# Single-residue edits to a nanobody against NsrR

The target was the nitrite-sensitive transcriptional repressor NsrR from Gammaproteobacteria.

Target sequence: MRITSFTDYSLRTLMYLANLPADQLSSIKEVSTFYNISQNHMSKVIAQLAKCGYIHTIKGKGGGISLAISPDKIRIGRVIQQLEKKLDGVDCLSSNCPLQPGCKLKIALIKAVESYITTLNEYTLADFVENNEDISYLLQLDPT

Starting nanobody sequence, numbered sequentially rather than by an antibody scheme: EVQLVESGGGLVQAGGSLRLSCVASGIISGLDVMAWYRQPPGNERDWVATISDRGRYYADSVKGRFTVSRDNAKNTLYLQMNSLEPEDTATYYCWDIEYGIWGQGTLVTVSS

Folding the sequences together gives this model.
Amino acid sequence: MRITSFTDYSLRTLMYLANLPADQLSSIKEVSTFYNISQNHMSKVIAQLAKCGYIHTIKGKGGGISLAISPDKIRIGRVIQQLEKKLDGVDCLSSNCPLQPGCKLKIALIKAVESYITTLNEYTLADFVENNEDISYLLQLDPT
Amino acid sequence: EVQLVESGGGLVQAGGSLRLSCVASGIISGLDVMAWYRQPPGNERDWVATISDRGRYYADSVKGRFTVSRDNAKNTLYLQMNSLEPEDTATYYCWDIEYGIWGQGTLVTVSS
């Protein structure tokens, strides 16, 4: 099972923002430059994260982007669930699947996805940023 | 087990107000981060507002008109909706980020 590149960059953006001091803002340009992706792509990532309620934007001079939720309250599995529309393992609903209700294969794949999400929900965003001094160095933040 | 039940929807004329409630039951730990979403007819579910430990946040389309709040003693999330417009017509859902659950929704219809 593989998350989309959109979800991958969304998680990386959350990690970037979580490594900033709580009162420090960032920008689309700063994050896009750090990850070497287009500002158009990053703008779409930021828009979706804001739509999901994970970040907020402050418009105007002196504005920017920041987390709307403390990192210790952001569960990784929940982020993936909100961003990934097709985590059921099969696309029976959109393809007129000929399998009967109670298809054993579909049931097994749903259970596997639930296990995947459950495992990732053992982690918060804080678990990945507080224990990674290399990420803090690469982000050019003061070491703790 | 945790359940979220929305209420307070209905038919209202443009310019009017409604207050939505979302009652959480079966909660063992706090409701630190909760949100309102809405699904306009025939469209995807859109974020409306979040209340978290860092503050209250709103989609641009509702800023200044909607206010999210909560009463922790009642395990209830509120959405005060003022200056309603026909574009606000949707089924409104509450969402709890910790448990990853949705309510069943409450319909709001804004007529001109």
């Amino acid at each position: 099972m593989r998350i989309t590149s959109f979800t991958d960059y969304s998680l990386r953006t959350l990690m970037y923002l979580a490594n900033l001091p709580a009162d420090q803002l960032s920008s689309i340009k700063e994050v896009s430059t750090f990850y070497n992706i287009s500002q158009n792509h990053m703008s779409k990532v930021i828009a979706q994260l804001a739509k999901c309620g994970y970040i907020h934007t402050i418009k105007g001079k002196g504005g920017g982007i920041s987390l709307a939720i403390s990192p210790d309250k952001i569960r990784i599995g929940r982020v993936i669930q909100q961003l990934e529309k097709k985590l059921d393992g099969v696309d029976c609903l959109s393809s007129n699947c000929p399998l009967q209700p109670g298809c054993k294969l579909k049931i097994a794949l749903i259970k596997a996805v639930e296990s995947y999400i459950t495992t990732l929900n053992e982690y918060t965003l804080a678990d990945f940023v507080e224990n990674n001094e290399d990420i803090s160095y690469l982000l050019q933040l003061d070491p703790t | 087990e945790v359940q979220l039940v929305e209420s307070g929807g209905g038919l209202v004329q443009a310019g009017g107000s409604l207050r939505l409630s979302c009652v959480a039951s079966g909660i063992i730990s706090g409701l630190d981060v909760m949100a309102w979403y809405r699904q306009p007819p025939g469209n995807e579910r859109d974020w409306v507002a979040t209340i978290s430990d860092r503050g209250r946040y709103y989609a641009d389309s509702v800023k200044g008109r909607f206010t999210v709040s909560r009463d922790n003693a009642k395990n209830t999330l509120y959405l005060q909706m003022n200056s309603l417009e026909p574009e606000d017509t949707a089924t409104y859902y509450c969402w709890d980020i910790e448990y990853g659950i949705w309510g069943q929704g409450t319909l709001v219809t804004v007529s001109s």

All structures and binding outcomes were computational predictions, and none was measured.

## 1. Y99R

The CDR3 edit Y99R was predicted to improve binding, and this candidate became the baseline. The starting nanobody could not be placed reliably on NsrR, whereas the candidate could, with R99 grazing target R78. So slight a contact between two positively charged residues did not explain the gain.

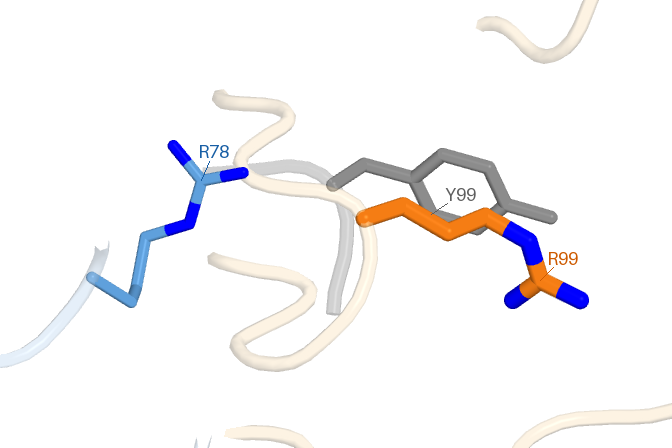
Y99R beside target R78, with the old side chain in gray, the new one in orange and the target in blue. Only one of the repeated predictions is pictured each time, with dashes for its possible hydrogen bonds; the text goes by what most predictions agree on, which may be fewer bonds.

## 2. D53Y

D53Y, in CDR2, was predicted to impair binding severely and was dropped. D53 had hydrogen-bonded to target S70 while lying near the like charge of target D72. Tyrosine removed that charge, yet the candidate had no dependable binding mode, perhaps because the ring was too bulky beside this target loop.

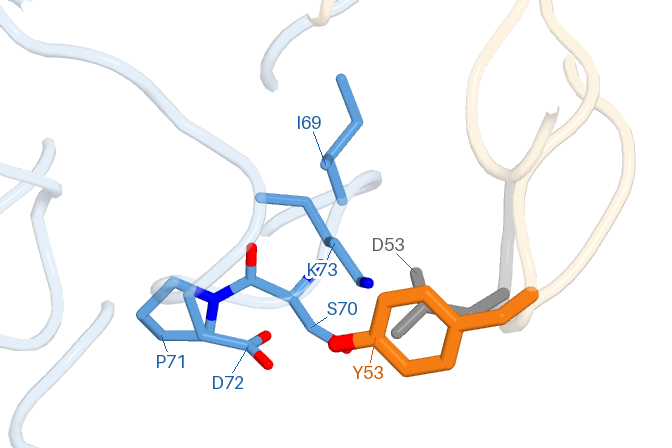
D53Y laid onto the baseline pose, with target residues I69 to K73.

## 3. Y57M

A large loss of predicted binding followed the CDR2 edit Y57M, so the baseline stood. Y57 had rested against target H56 and A68, while the methionine candidate could not be positioned with confidence. A flexible chain may have been a poor substitute for a rigid ring on this surface.

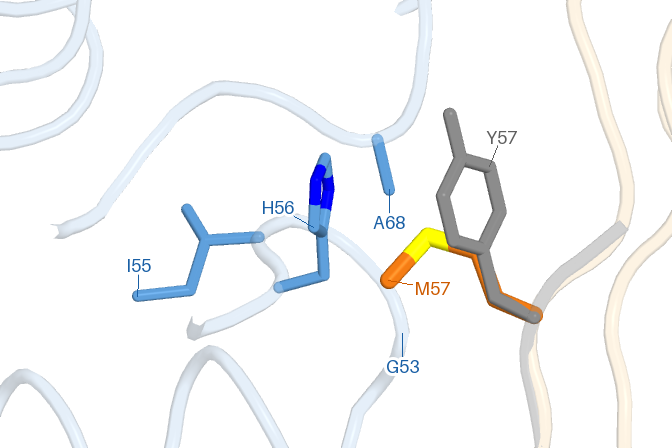
Y57M superimposed on the baseline pose, near target G53, I55, H56 and A68.

## 4. T50V

T50V, also in CDR2, was predicted to impair binding greatly and was not kept. T50 had only brushed target G53, but with valine the modelled complex became uncertain. The side chains are similar in size, which suggested a role for the hydroxyl, although the target contacts did not reveal one.

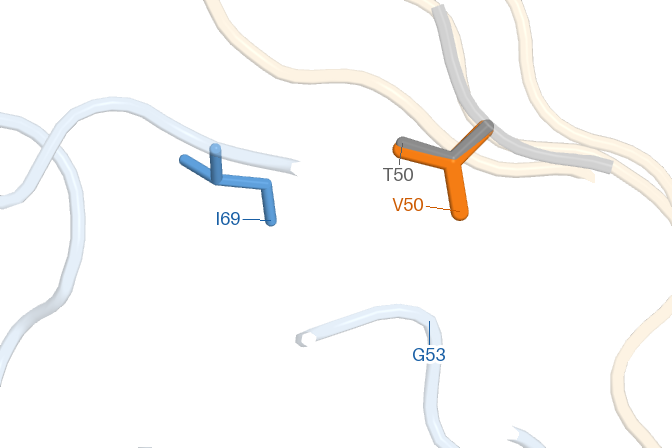
T50V laid onto the baseline pose, with target G53 and I69.

## 5. S52T

The CDR2 candidate S52T showed sharply impaired predicted binding and was discarded. S52 had hydrogen-bonded to the backbone of target A68 and packed against target I69. Threonine retained a hydroxyl but gave no reliable pose, possibly because its extra methyl group did not fit so near the target backbone.

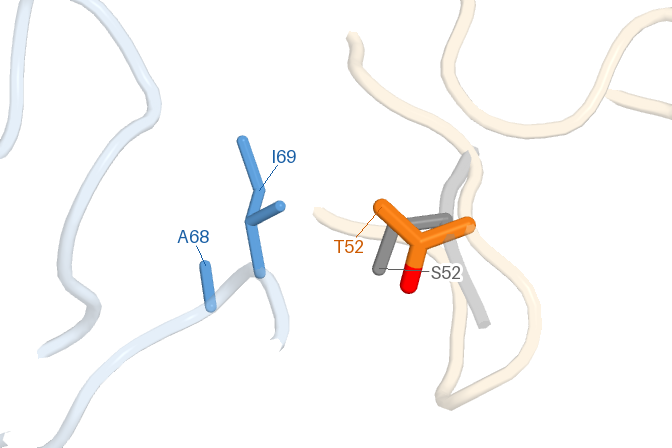
S52T overlaid on the baseline pose, beside target A68 and I69.

## 6. V33Y

In CDR1, V33Y was predicted to impair binding severely, leaving the baseline unchanged. Valine had lain against target I69 and K73, whereas the tyrosine candidate lacked a convincing placement. The larger side chain probably exceeded the space available.

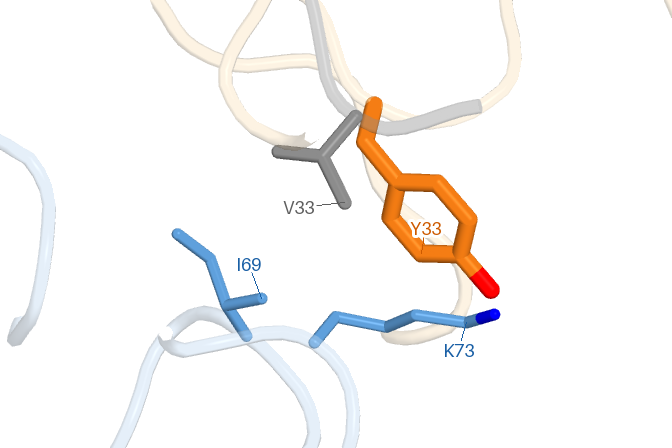
V33Y with target I69 and K73.

## 7. V33P

At the same position, V33P was predicted to improve binding greatly, and it joined Y99R in the baseline. Proline kept valine's contacts with target I69 and K73. Elsewhere, binder R54 gained contact with target A22, and binder E98 gained packing against target R75 and a backbone hydrogen bond to target R78. Binder D32 and W95 stopped packing against target K73 and R78, respectively. Because position 33 kept its partners, the benefit may have come from proline restricting the loop and adjusting the wider fit.

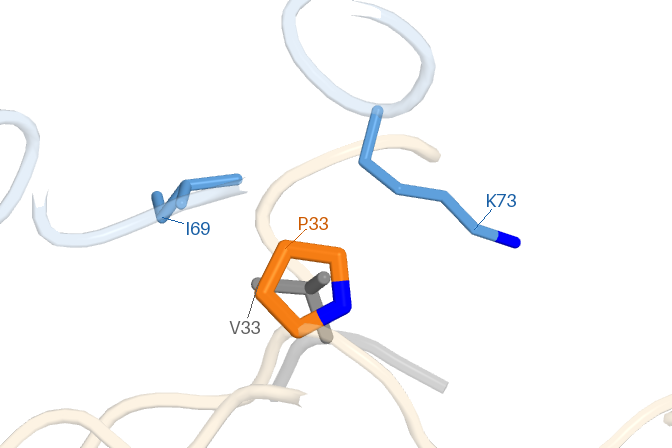
V33P with target I69 and K73.

## 8. Y57P

The CDR2 edit Y57P was predicted to impair binding and was set aside. Proline still met target H56 and A68. Binder Y37 gained a hydrogen bond to target Q82, but binder I97 lost contact with target Y54. Together with Y57M, this suggested that the site preferred a broad aromatic face to a smaller nonpolar group.

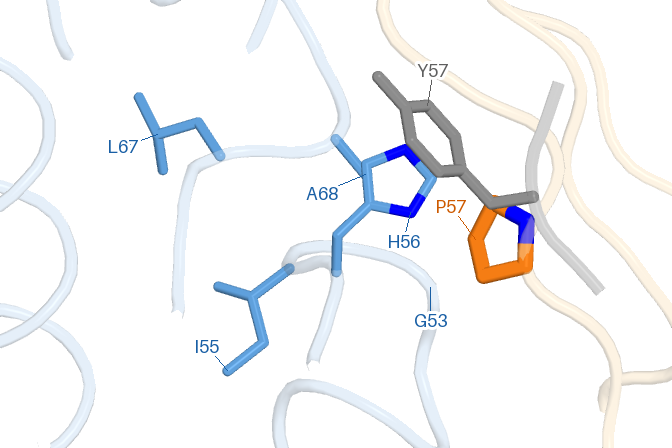
Y57P among target G53, I55, H56, L67 and A68.

## 9. D53A

Predicted binding was essentially unchanged by D53A in CDR2, and the baseline retained aspartate. The hydrogen bond to target S70 gave way to a faint contact, while binder E44 and E98 formed salt bridges with target K85 and K73, respectively. The hydrogen bond thus appeared dispensable or readily offset, making bulk the likelier problem with D53Y.

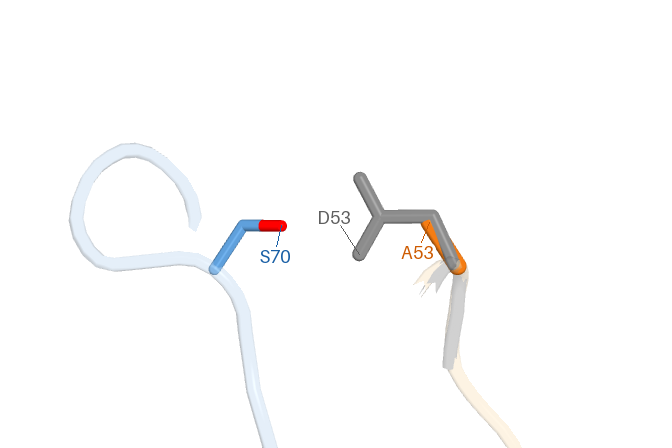
D53A next to target S70.

## 10. P33A

P33A, in CDR1, was predicted to impair binding, so proline stayed. Alanine kept the contact with target I69 but no longer reached target K73, against which binder D32 now packed. The backbone hydrogen bond between binder E98 and target R78 also disappeared. Alanine presumably supplied too little surface or too little backbone restraint.

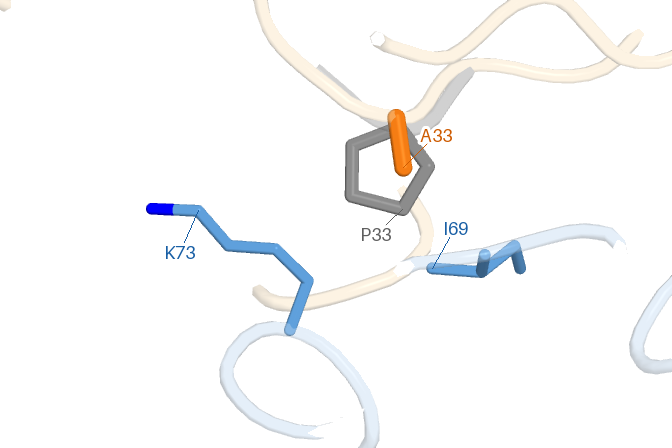
P33A beside target I69 and K73.

## 11. P33R

The P33R candidate was predicted to bind far more weakly and was rejected. Proline's packing against target I69 and K73 gave way to an uncertain pose. As with tyrosine here, size was a plausible cause, perhaps compounded by a positive charge near target K73 and R75.

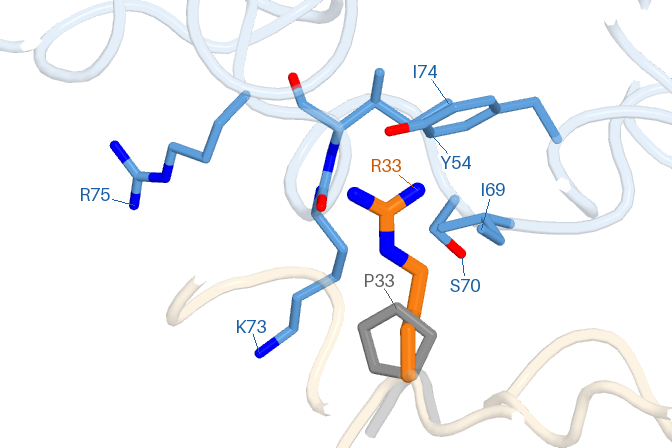
P33R laid onto the baseline pose, with target residues including I69, K73 and R75.

## 12. I28T

The CDR1 edit I28T left predicted binding about the same and was not carried forward. Neither isoleucine nor the more polar threonine made lasting contact with NsrR, consistent with a position outside the interface.

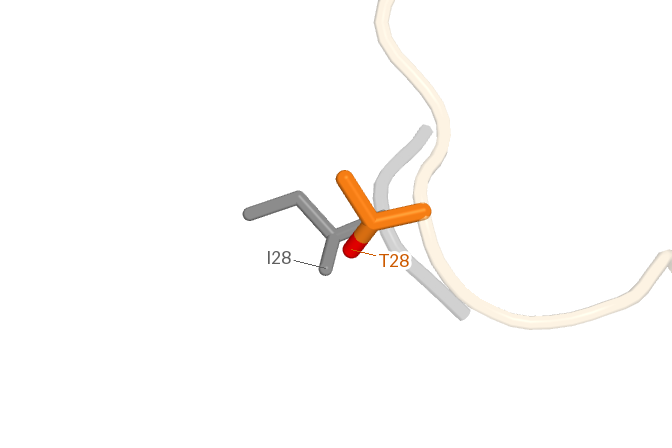
I28T, with no target residue near enough to be drawn.

## 13. G100F

G100F, in CDR3, was predicted to impair binding and was not adopted. Glycine had scarcely reached target R78, whereas phenylalanine packed against target R78 and Q81. However, binder E98 lost its packing with target K73 and R75 and its backbone hydrogen bond to target R78. Accommodating the ring may have shifted the loop, costing more than the new contacts returned.

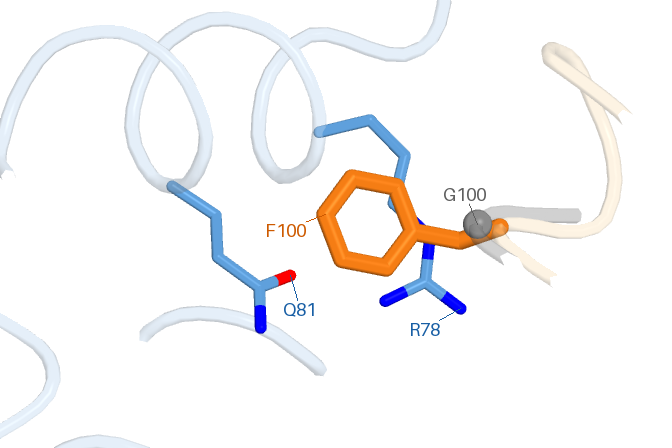
G100F with target R78 and Q81.

## 14. S52W

Predicted binding fell steeply with the CDR2 edit S52W, and serine was retained. Serine had hydrogen-bonded to the target A68 backbone and contacted target I69, but no trustworthy pose emerged with tryptophan. Like S52T, this pointed to a tight site suited to a very small polar residue.

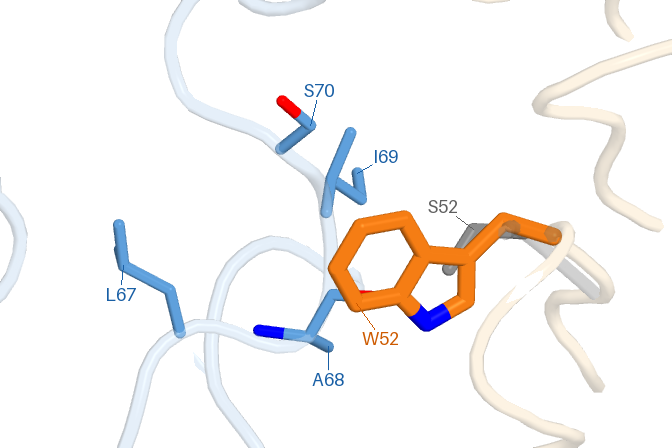
S52W beside target residues L67 to S70.

## 15. I97A

In CDR3, I97A was predicted to impair binding greatly and was discarded. Isoleucine had covered target Y54 and I69, while alanine merely grazed target R78. Binder E98 gained a salt bridge to target K73 but lost its packing with target K73 and R75 and its backbone hydrogen bond to target R78. The hydrophobic patch seemed to need a substantial side chain, which may also have supported the neighboring loop.

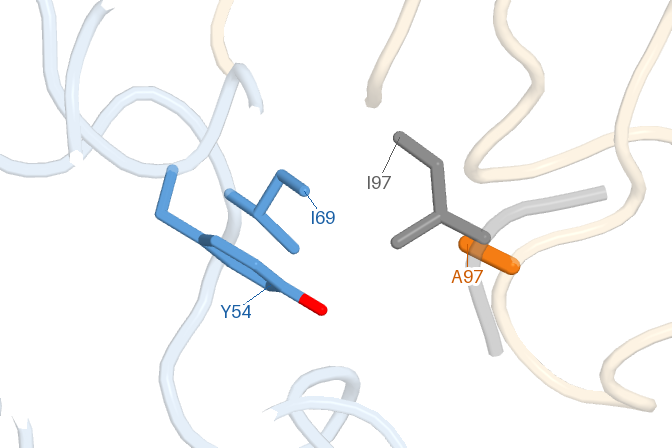
I97A with target Y54 and I69.

## 16. D53N

D53N, in CDR2, made no appreciable difference to predicted binding, and the baseline was kept. Asparagine only skimmed target S70, to which aspartate had hydrogen-bonded, and binder E98 gained a salt bridge with target K73. As with alanine, a compact uncharged residue appeared acceptable.

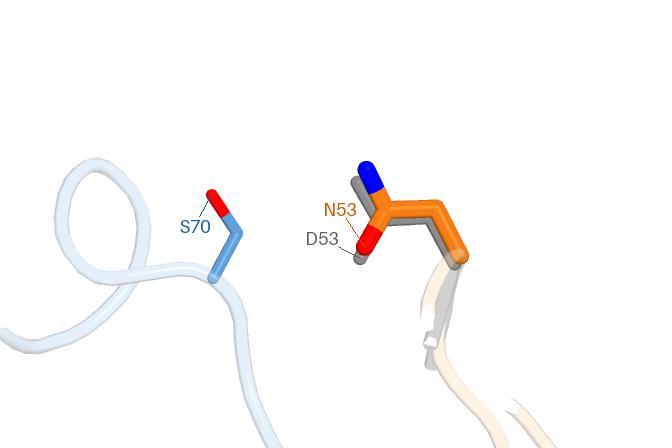
D53N next to target S70.

## 17. E98L

The CDR3 edit E98L was predicted to impair binding and was dropped. Leucine preserved packing against target K73 and R75, but lost the salt bridge to R75 and the backbone hydrogen bond to target R78. Binder Y37, W47 and R54 gained interactions with target Q82, C52 and S70, respectively, while binder R54 and I97 lost packing with target L67 and Y54. A negative charge probably suited this basic patch, although the scattered changes left the cause uncertain.

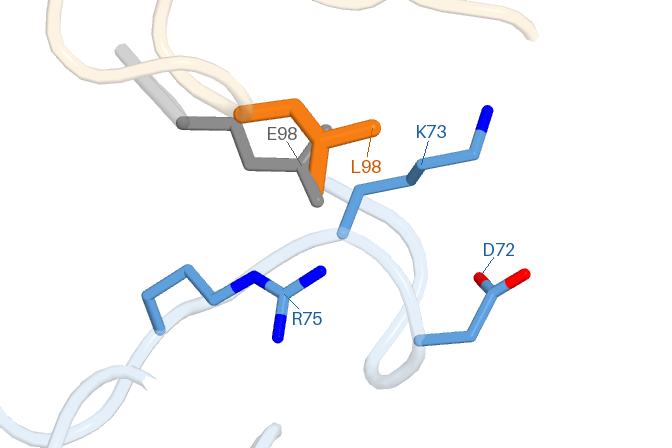
E98L near target D72, K73 and R75.

## 18. I97Y

I97Y, in CDR3, was predicted to improve binding and entered the baseline. Tyrosine maintained isoleucine's packing against target Y54 and I69 and added a hydrogen bond to the backbone of target C52. Binder Y37 gained a hydrogen bond to target Q82, and binder W47 and T50 settled against target C52 and I69, respectively. Binder E98 lost its packing with target K73 and R75 and its backbone hydrogen bond to target R78, so these were evidently not essential. Tyrosine likely helped by both covering the hydrophobic patch and reaching a polar partner at its edge.

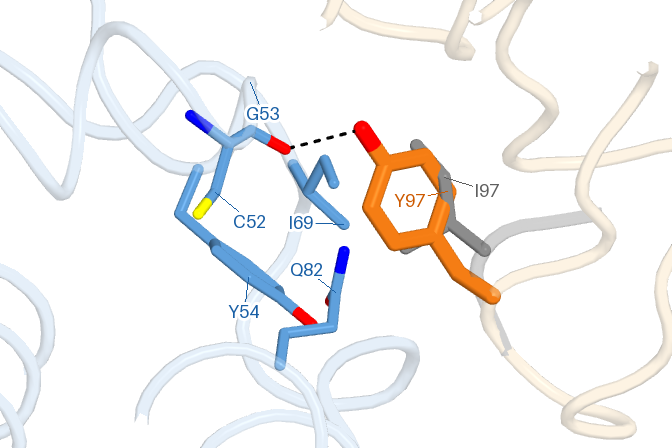
I97Y among target C52, G53, Y54, I69 and Q82.

## Final design

The best design combined V33P, I97Y and Y99R. It had a confidently modelled interface and was predicted to bind far better than the starting nanobody.

Final sequence: EVQLVESGGGLVQAGGSLRLSCVASGIISGLDPMAWYRQPPGNERDWVATISDRGRYYADSVKGRFTVSRDNAKNTLYLQMNSLEPEDTATYYCWDYERGIWGQGTLVTVSS

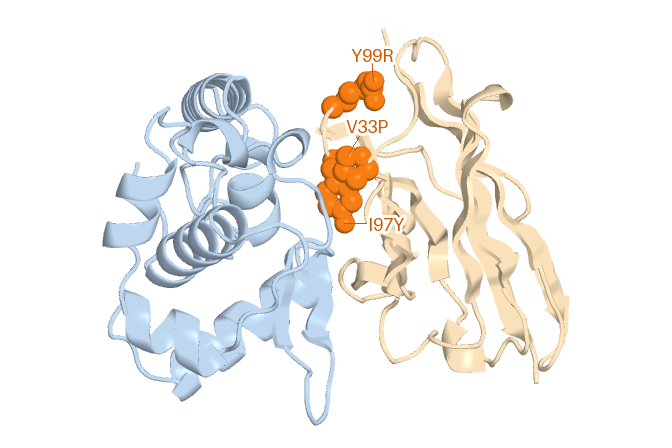
The final complex, with NsrR in pale blue, the nanobody in pale orange and the side chains changed from the start as orange spheres.

## What the predictions favored

The predictions favored a binder that surrounded target I69 with closely fitted side chains: a compact, rigid proline at 33, threonine at 50, a small hydrogen-bonding serine at 52, and a tyrosine at 97 that also reached target Y54 and C52. Tyrosine was preferred at binder position 57, against target H56 and A68.

Around this core, binder D32, E44, D60 and E98 paired with target K73, K85, K59 and R75, although only position 98 was tested. Arginine was favored over tyrosine at binder position 99, where it finally made a backbone hydrogen bond to target R78. Position 53 tolerated alanine or asparagine, and position 28 tolerated threonine.

The predictions argued against bulky residues at binder positions 33, 52, 53 and 100, shrinking 97 to alanine, or exchanging the charge at 98 for leucine. Even conservative edits were disfavored at 50 and 52, where the original small hydroxyl-bearing side chains fared best.